# Reshaping a nanobody against a VapC family toxin

The starting design is a 125-residue nanobody directed at a VapC family toxin from a bacterial type II toxin-antitoxin system. Every structure and outcome here is computed, and none is measured.

Target sequence: MIGIDTNVLVRLVVRDDEPQFQAAYALFQNESIWIADSVVLETEWVLRYAYAYSRQEIVQTFRRLFGLKQVHLTDSARMHQVLAWHEQGLDVADALHMAASRSAKGFASFDQKLVKRAHALGMPFVQDLNS

Starting design: QVQLVESGGGSVQAGGSLRLSCVASGDISKNMVMGWFRQAPGKEREGVAALQLRFGNTYYADSVKGRFTVSLDNAKNTVYLQMNSLKPEDTALYYCAALLPLNIFVGDPEWYDYWGQGTQVTVSA

Predicted structure:
């Protein structure tokens, strides 16, 4: 099993550099691939900011990528929950922070929209620090 | 949603040429890949050519490389497949398809989200 960085993942997803894509693809064909949550977050930001991926494109891309047999995540069920929350309007980073904090007694935020969405999605321990 | 409409199919003798067109409409993303696929009677659908809308990169099946060319007219949202030196083995129903932006499996029909109805190409010996 081999871990990959954001640049390897971006080359594979976007395929804007054919020699680097072929190297990344060969790695994917021959190895089990580890993708850290931090790489997922950075990749989401790169796809959105540098390549203008929409919310739907991010969700569909990651669901397809993370469904590949050779791809391994820290917590696959958690990441699928993150993508489901992103589809419903949460930023990927916010969704991951909340999902990764589920064993804490609560989750605090200044973002009122985030808190409202979290309560609607069944996260009762999310609190608005402005209140 | 994306709608795809192919045209330009027909009958031609071996060695001839045809140009297929695929007009795309709806929510077109520059991050999409447009693919051409074909299905001969009794066979599974197979990839022929693909084009990335954002970068213009093209990909071809080995069986058509050097004979077929895929191109884009951005102004008309139209992808073309120029088919030269046609062989009887090229006889098939040709489909235009669109793939959301995971560019790994551009030749694999299972990954494509949107499909046209197809246009018939018949090549006589």
């Amino acid at each position: 099993m081999i871990g990959i960085d954001t640049n390897v993942l971006v080359r594979l997803v976007v395929r804007d550099d054919e020699p680097q894509f072929q190297a990344a693809y060969a790695l994917f064909q021959n190895e089990s691939i580890w993708i850290a949550d931090s790489v997922v977050l950075e990749t989401e930001w790169v796809l959105r900011y540098a390549y203008a991926y929409s919310r739907q494109e991010i969700v569909q891309t990651f669901r397809r990528l993370f469904g590949l047999k050779q791809v391994h995540l820290t917590d696959s069920a958690r990441m699928h929950q993150v993508l489901a929350w992103h589809e419903q309007g949460l930023d990927v980073a916010d969704a991951l922070h909340m999902a990764a904090s589920r064993s804490a007694k609560g989750f605090a935020s200044f973002d009122q929209k985030l808190v409202k969405r979290a309560h609607a999605l069944g996260m009762p321990f999310v609190q608005d620090l402005n209140s | 949603q994306v709608q795809l409409v192919e045209s330009g199919g027909g009958s031609v003798q071996a060695g001839g040429s045809l140009r297929l067109s695929c007009v795309a409409s709806g929510d077109i993303s520059k991050n999409m890949v447009m693919g051409w696929f074909r299905q001969a009677p009794g066979k599974e659908r197979e990839g022929v050519a693909a084009l990335q809308l954002r970068f213009g990169n093209t990909y071809y099946a080995d069986s058509v490389k050097g004979r077929f060319t895929v191109s884009l007219d951005n102004a008309k949202n139209t992808v073309y497949l120029q088919m030269n030196s046609l062989k009887p083995e090229d006889t098939a129903l040709y489909y235009c398809a669109a793939l959301l932006p995971l560019n790994i499996f551009v030749g694999d029909p299972e990954w494509y989200d949107y499909w046209g109805q197809g246009t018939q190409v018949t090549v006589s010996a």

Residues are numbered sequentially along each chain, without an antibody scheme. In the binder's CDR1 loop, S29 and N31 hydrogen-bond to target E57. In CDR2, Q52 and R54 hydrogen-bond to the target's backbone, while F55 and Y59 lie along target residues V14 to D16. CDR3 spreads residues 100 to 105 over the target's helices, and its W111 and D113 meet target R64. Each trial modifies the working design, meaning the best one so far.

## Trial 1: Q52E

Where does the Q52E variant land relative to the starting design? Far below it in the prediction. Binder Q52 hydrogen-bonds to the backbone of target V14 and R15, whereas the variant cannot be placed reliably on the target. Glutamate keeps glutamine's shape but trades a hydrogen-bond donor for a negative charge, probably a poor match for backbone carbonyls.

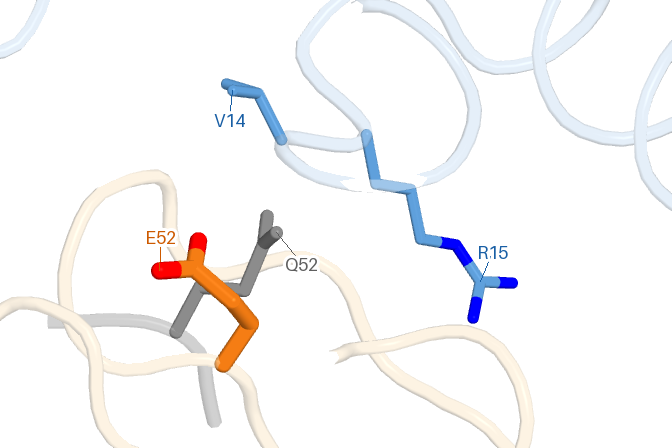
Q52E beside target V14 and R15, with the old side chain gray, the new one orange and target residues blue. Dashes in these pictures mark polar contacts in a single prediction; only those that persist from model to model count as bonds in the text.

## Trial 2: Q52W and L102W

Is the Q52W and L102W variant a stronger or weaker binder? Much weaker, as predicted, with no dependable pose. The binder gives up the amide of Q52 and the fit of L102 against target V13 and R64. Tryptophan may be too bulky at either site, but the effects cannot be separated.

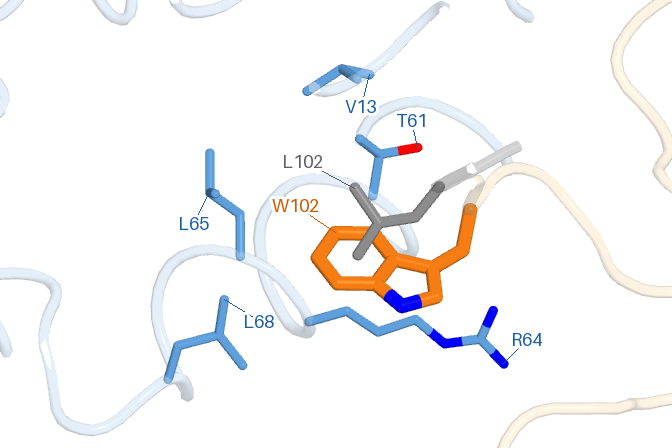
L102W among target V13, T61, R64, L65 and L68.

## Trial 3: Y59W

Is Y59W harmful or helpful? Harmful, by the prediction. Binder Y59 rests against target R15, but W59 finds no lasting contact, suggesting that the larger ring fits this loop poorly. Binder N57 gains a hydrogen bond to the backbone of R15, while binder Q52 loses its own.

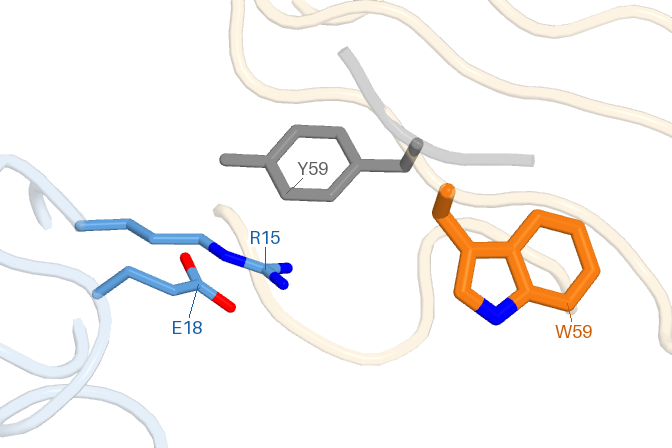
Y59W near target R15 and E18.

## Trial 4: F55D and P101K

Where do F55D and P101K leave the nanobody? Far below the working design, as computed, and without a convincing placement. Binder F55 ordinarily covers target V14, D16 and Y51, and binder P101 lies against target Y53 and E57. Both replacements put charge where nonpolar side chains pack, and the aspartate may also repel D16, though either could be responsible.

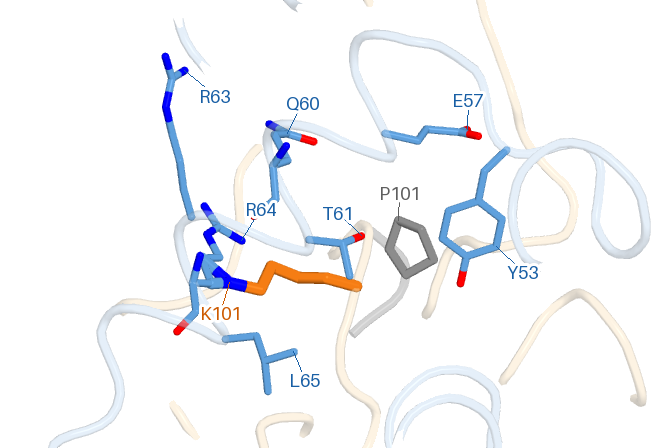
P101K with target residues including Y53, E57, Q60, T61 and R64.

## Trial 5: N103E

Does N103E make a stronger or weaker binder? Weaker, the prediction says. Binder N103 uses its side chain to hydrogen-bond to the backbone of target V13 and V14. E103 stays packed there and keeps the main-chain bond to V13, but the side-chain bonds disappear, presumably because glutamate cannot donate them. Its backbone bond to target R15 also goes, as do the bonds from binder Q52 to R15 and binder P101 to target Y53.

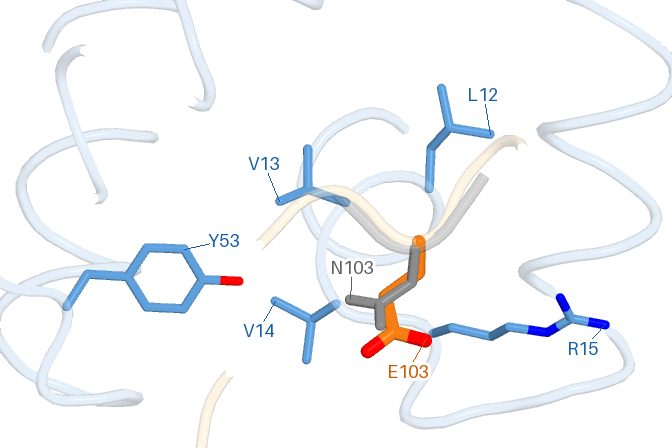
N103E beside target L12, V13, V14, R15 and Y53.

## Trial 6: R54V and L102K

Do R54V and L102K hurt or help? They are predicted to hurt greatly, and no trustworthy pose emerges. Valine cannot reproduce the hydrogen bonds from binder R54 to the backbone of target A50 and Y51. Lysine brings positive charge to where binder L102 touches target V13 and R64. Either change could account for the loss.

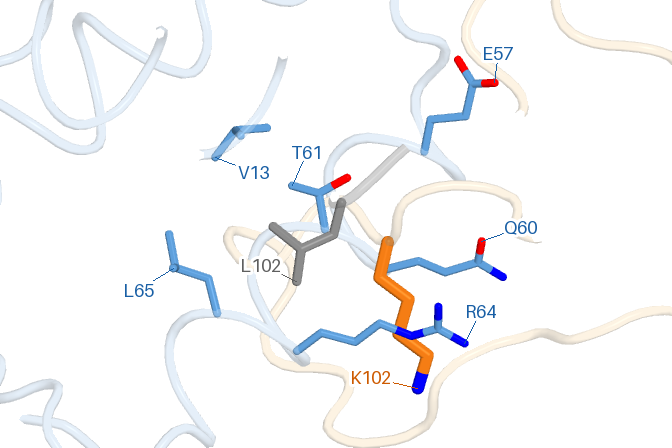
L102K, laid onto the earlier design's pose, with target residues including V13, T61 and R64.

## Trial 7: Q52I and W111F

Where does the variant with Q52I and W111F land? Far below the working design in predicted binding. Binder I52 leans on target R15 but lacks glutamine's hydrogen bonds. Binder F111 keeps the backbone bond to target R64 yet loses tryptophan's packing on target R64 and L68. A new hydrogen bond from binder Y59 to target E18 apparently cannot compensate.

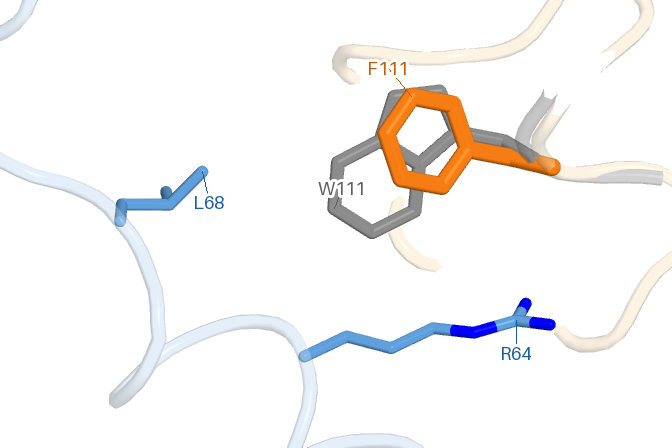
W111F next to target R64 and L68.

## Trial 8: S29N

Is the S29N variant stronger or weaker than the working design? Weaker, as modelled. Asparagine hydrogen-bonds to target E57 just as serine does, so the local contacts do not explain the drop. Elsewhere, binder Q52 loses its bond to the backbone of target R15.

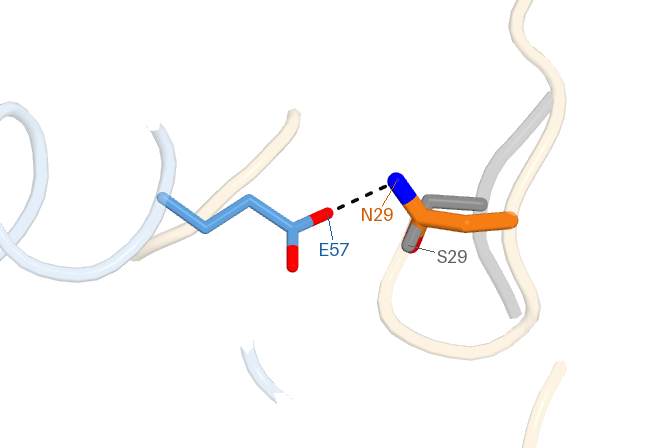
S29N beside target E57.

## Trial 9: N57Q

Is N57Q harmful or helpful? Harmful, going by the computation. Binder N57, in CDR2, only grazes target R15, and the longer glutamine merely brushes target E18. Such faint contacts offer no clear reason for the result.

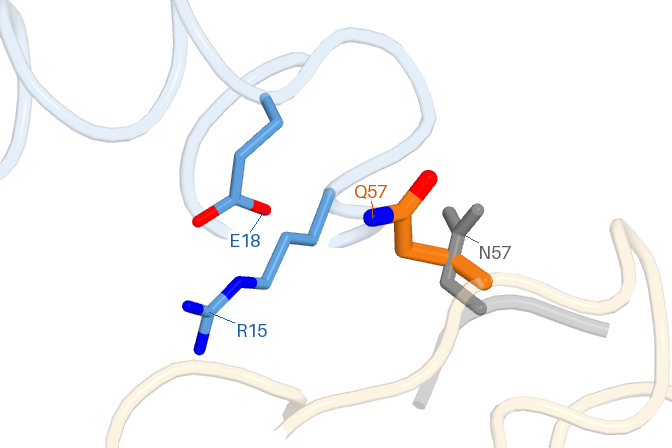
N57Q near target R15 and E18.

## Trial 10: N57Y

Where does N57Y stand against the working design? It is predicted to fall below it. The tyrosine hydrogen-bonds to target R15 and lies against both R15 and E18. However, binder Q52 and Y59 lose their hold on R15, and binder L102 comes away from target R64. The new contacts seem to displace more useful ones.

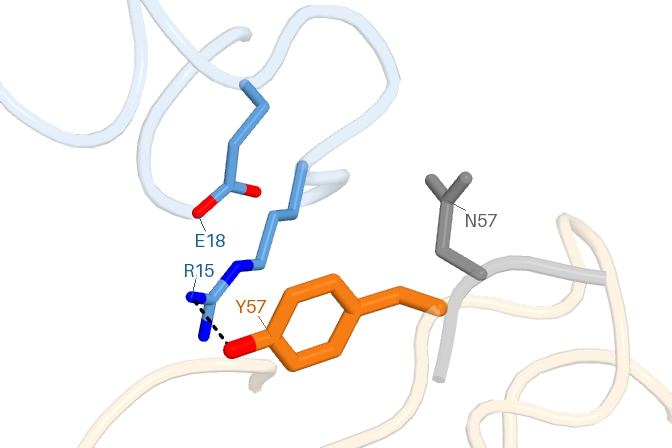
N57Y with target R15 and E18.

## Trial 11: Q52W and F55N

Do Q52W and F55N strengthen or weaken binding? They weaken predicted binding severely, leaving the pose uncertain. The pair removes both the hydrogen bonds of binder Q52 and the ring that binder F55 lays over target V14, D16 and Y51. CDR2 probably loses its footing, though neither replacement is tested alone.

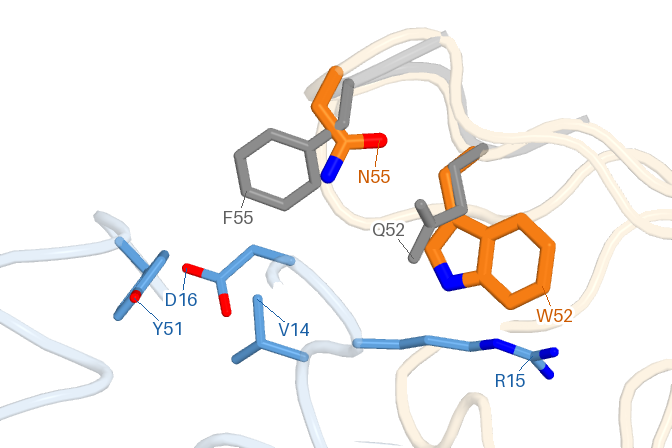
F55N and Q52W with target V14, R15, D16 and Y51.

## Trial 12: N31I and N103M

Are N31I and N103M harmful or helpful? Very harmful, as computed, with no reliable arrangement of the complex. Binder N31 hydrogen-bonds to target E57, and binder N103 to the backbone of target V13 and V14. Hydrophobic side chains cannot stand in for these amides, which may leave polar target groups without partners.

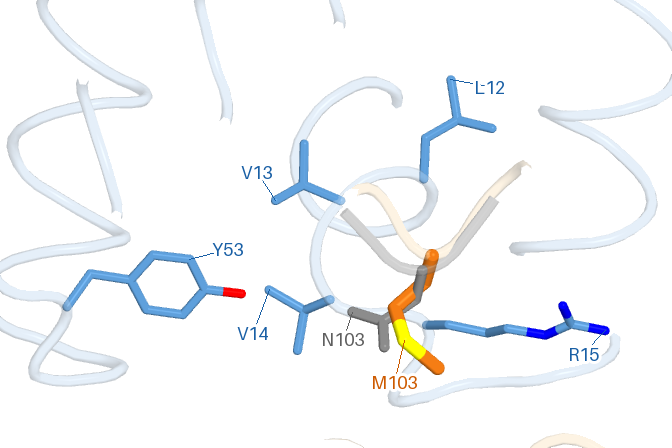
N103M beside target L12, V13, V14, R15 and Y53.

## Trial 13: N31I and Q52Y

Where does the N31I and Q52Y variant land? Far below the working design, in a prediction too uncertain to show new contacts. The binder loses the amide that meets target E57 and the one that meets the backbone of target V14 and R15, plausibly loosening CDR1 and CDR2 together.

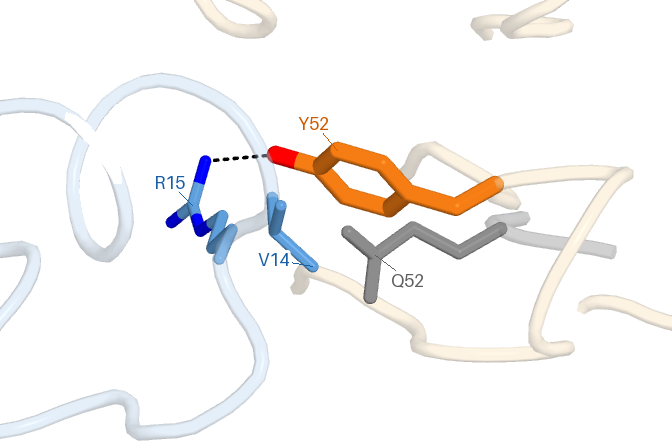
Q52Y next to target V14 and R15.

## Trial 14: P101V

Is the P101V variant a stronger or weaker binder? Stronger, by the prediction, and it becomes the working design. Binder P101 sits against target Y53 and E57, with a backbone hydrogen bond to Y53. V101 instead packs along target E57, Q60 and T61, and its backbone bonds to target R64.

Nearby, binder L102 reaches target L65, and the backbone of binder I104 bonds to target R15. Binder N103 gives up some contact with target V13 and V14, and binder F105 leaves target L68. Removing proline's rigid ring may let CDR3 settle more closely along the helix.

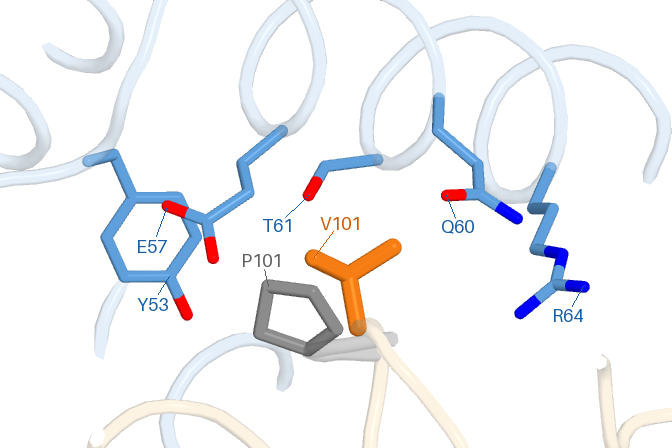
P101V with target Y53, E57, Q60, T61 and R64.

## Trial 15: I104M and G107F

Are I104M and G107F harmful or helpful? Helpful, as predicted, and both join P101V in the working design. Binder I104 touches target L12, F21 and Y25, and M104 extends this to F28, though the backbone bond to target R15 is lost. Packing of binder L102 on target L65 and of binder N103 on R15 also lapses.

A long, flexible methionine plausibly suits this aromatic patch. Binder position 107 makes no persistent target contact before or after, but phenylalanine could influence the loop's shape, so the credit belongs to the pair.

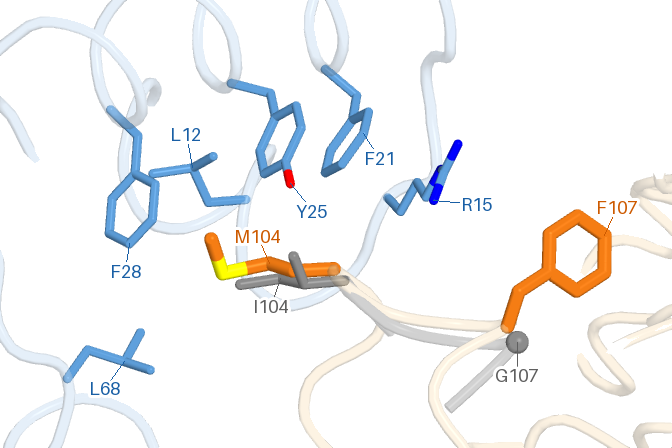
I104M and G107F with target residues including L12, F21, Y25 and F28.

## Trial 16: M34I

Where does M34I land relative to the working design? About on par in the prediction, and it is not kept. Neither side chain at this CDR1 position steadily touches the target. Binder F105 regains contact with target L68, without evident benefit.

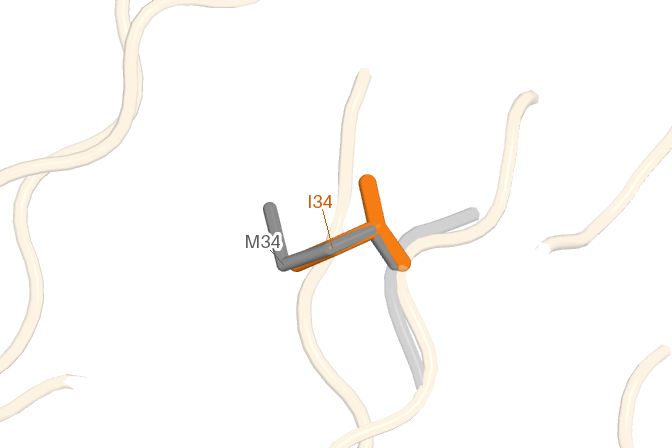
M34I, with no target residue close enough to be drawn.

## Trial 17: Q52F and L99Q

Do Q52F and L99Q give a stronger or weaker binder? Much weaker, as modelled. Binder Q52, now bonded to the backbone of target V14, gives way to a ring resting on target R15. Binder L99 skims target R64, while Q99 has no stable contact.

Binder Y59 gains hydrogen bonds to target R15 and E18, and binder L102 touches target L65 again. However, binder V101 loses its packing on target E57 and its bond to R64, and binder N103 loses its main-chain bond to target V13. The pair appears to unsettle CDR3.

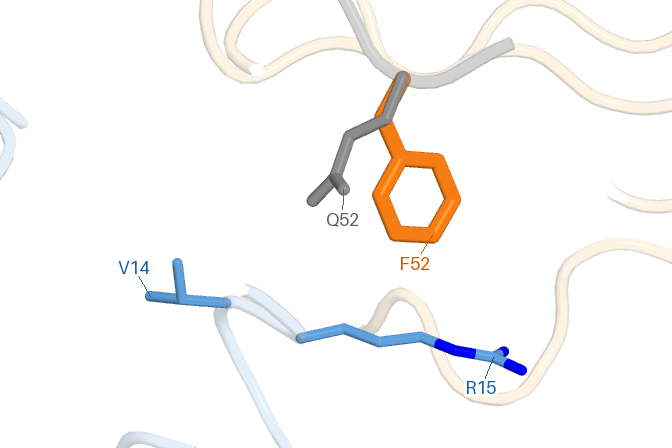
Q52F beside target V14 and R15.

## The design with P101V, I104M and G107F

The best design overall carries P101V, I104M and G107F. It is predicted to bind far better than the starting design, with a confidently modelled interface.

Final sequence: QVQLVESGGGSVQAGGSLRLSCVASGDISKNMVMGWFRQAPGKEREGVAALQLRFGNTYYADSVKGRFTVSLDNAKNTVYLQMNSLKPEDTALYYCAALLVLNMFVFDPEWYDYWGQGTQVTVSA

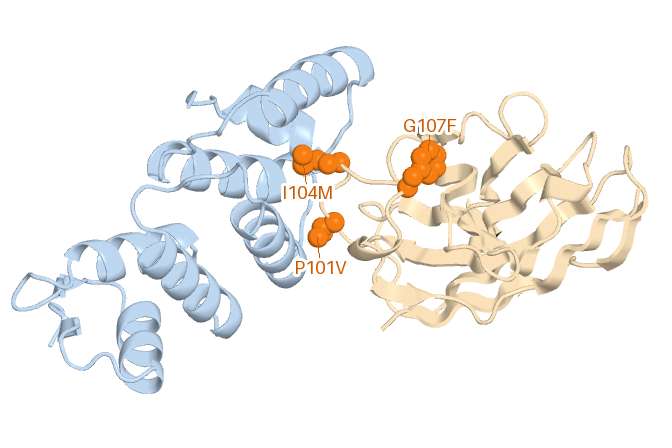
The whole final complex, with the target pale blue, the binder pale orange and side chains that differ from the start as orange spheres.

## What does this target want from a binder?

The predictions favor amides at binder positions 52 and 103, where they can hydrogen-bond to the target's backbone around V14. Glutamate alone is unfavorable at either. Every variant with a hydrophobic or aromatic residue there also fares far worse, although each carries a second replacement.

In CDR3, the predictions favor nonpolar packing: valine at 101 along the target helix from E57 to R64, leucine at 102 against target V13 and R64, and methionine at 104, tested only alongside F107, against target L12, F21, Y25 and F28. The best design also keeps binder W111 and the salt-bridging D113 on target R64, binder R54 and F55 around target Y51, binder Y59 on target R15, and the small polar S29 and N31 at target E57.

The predictions discourage the larger side chains tried at binder positions 29, 57 and 59 and, on evidence from paired replacements only, charge at 55, 101 or 102. A new contact is best avoided when, as with N57Y, it appears to cost the binder its existing hold on the target's R15 loop and R64 helix.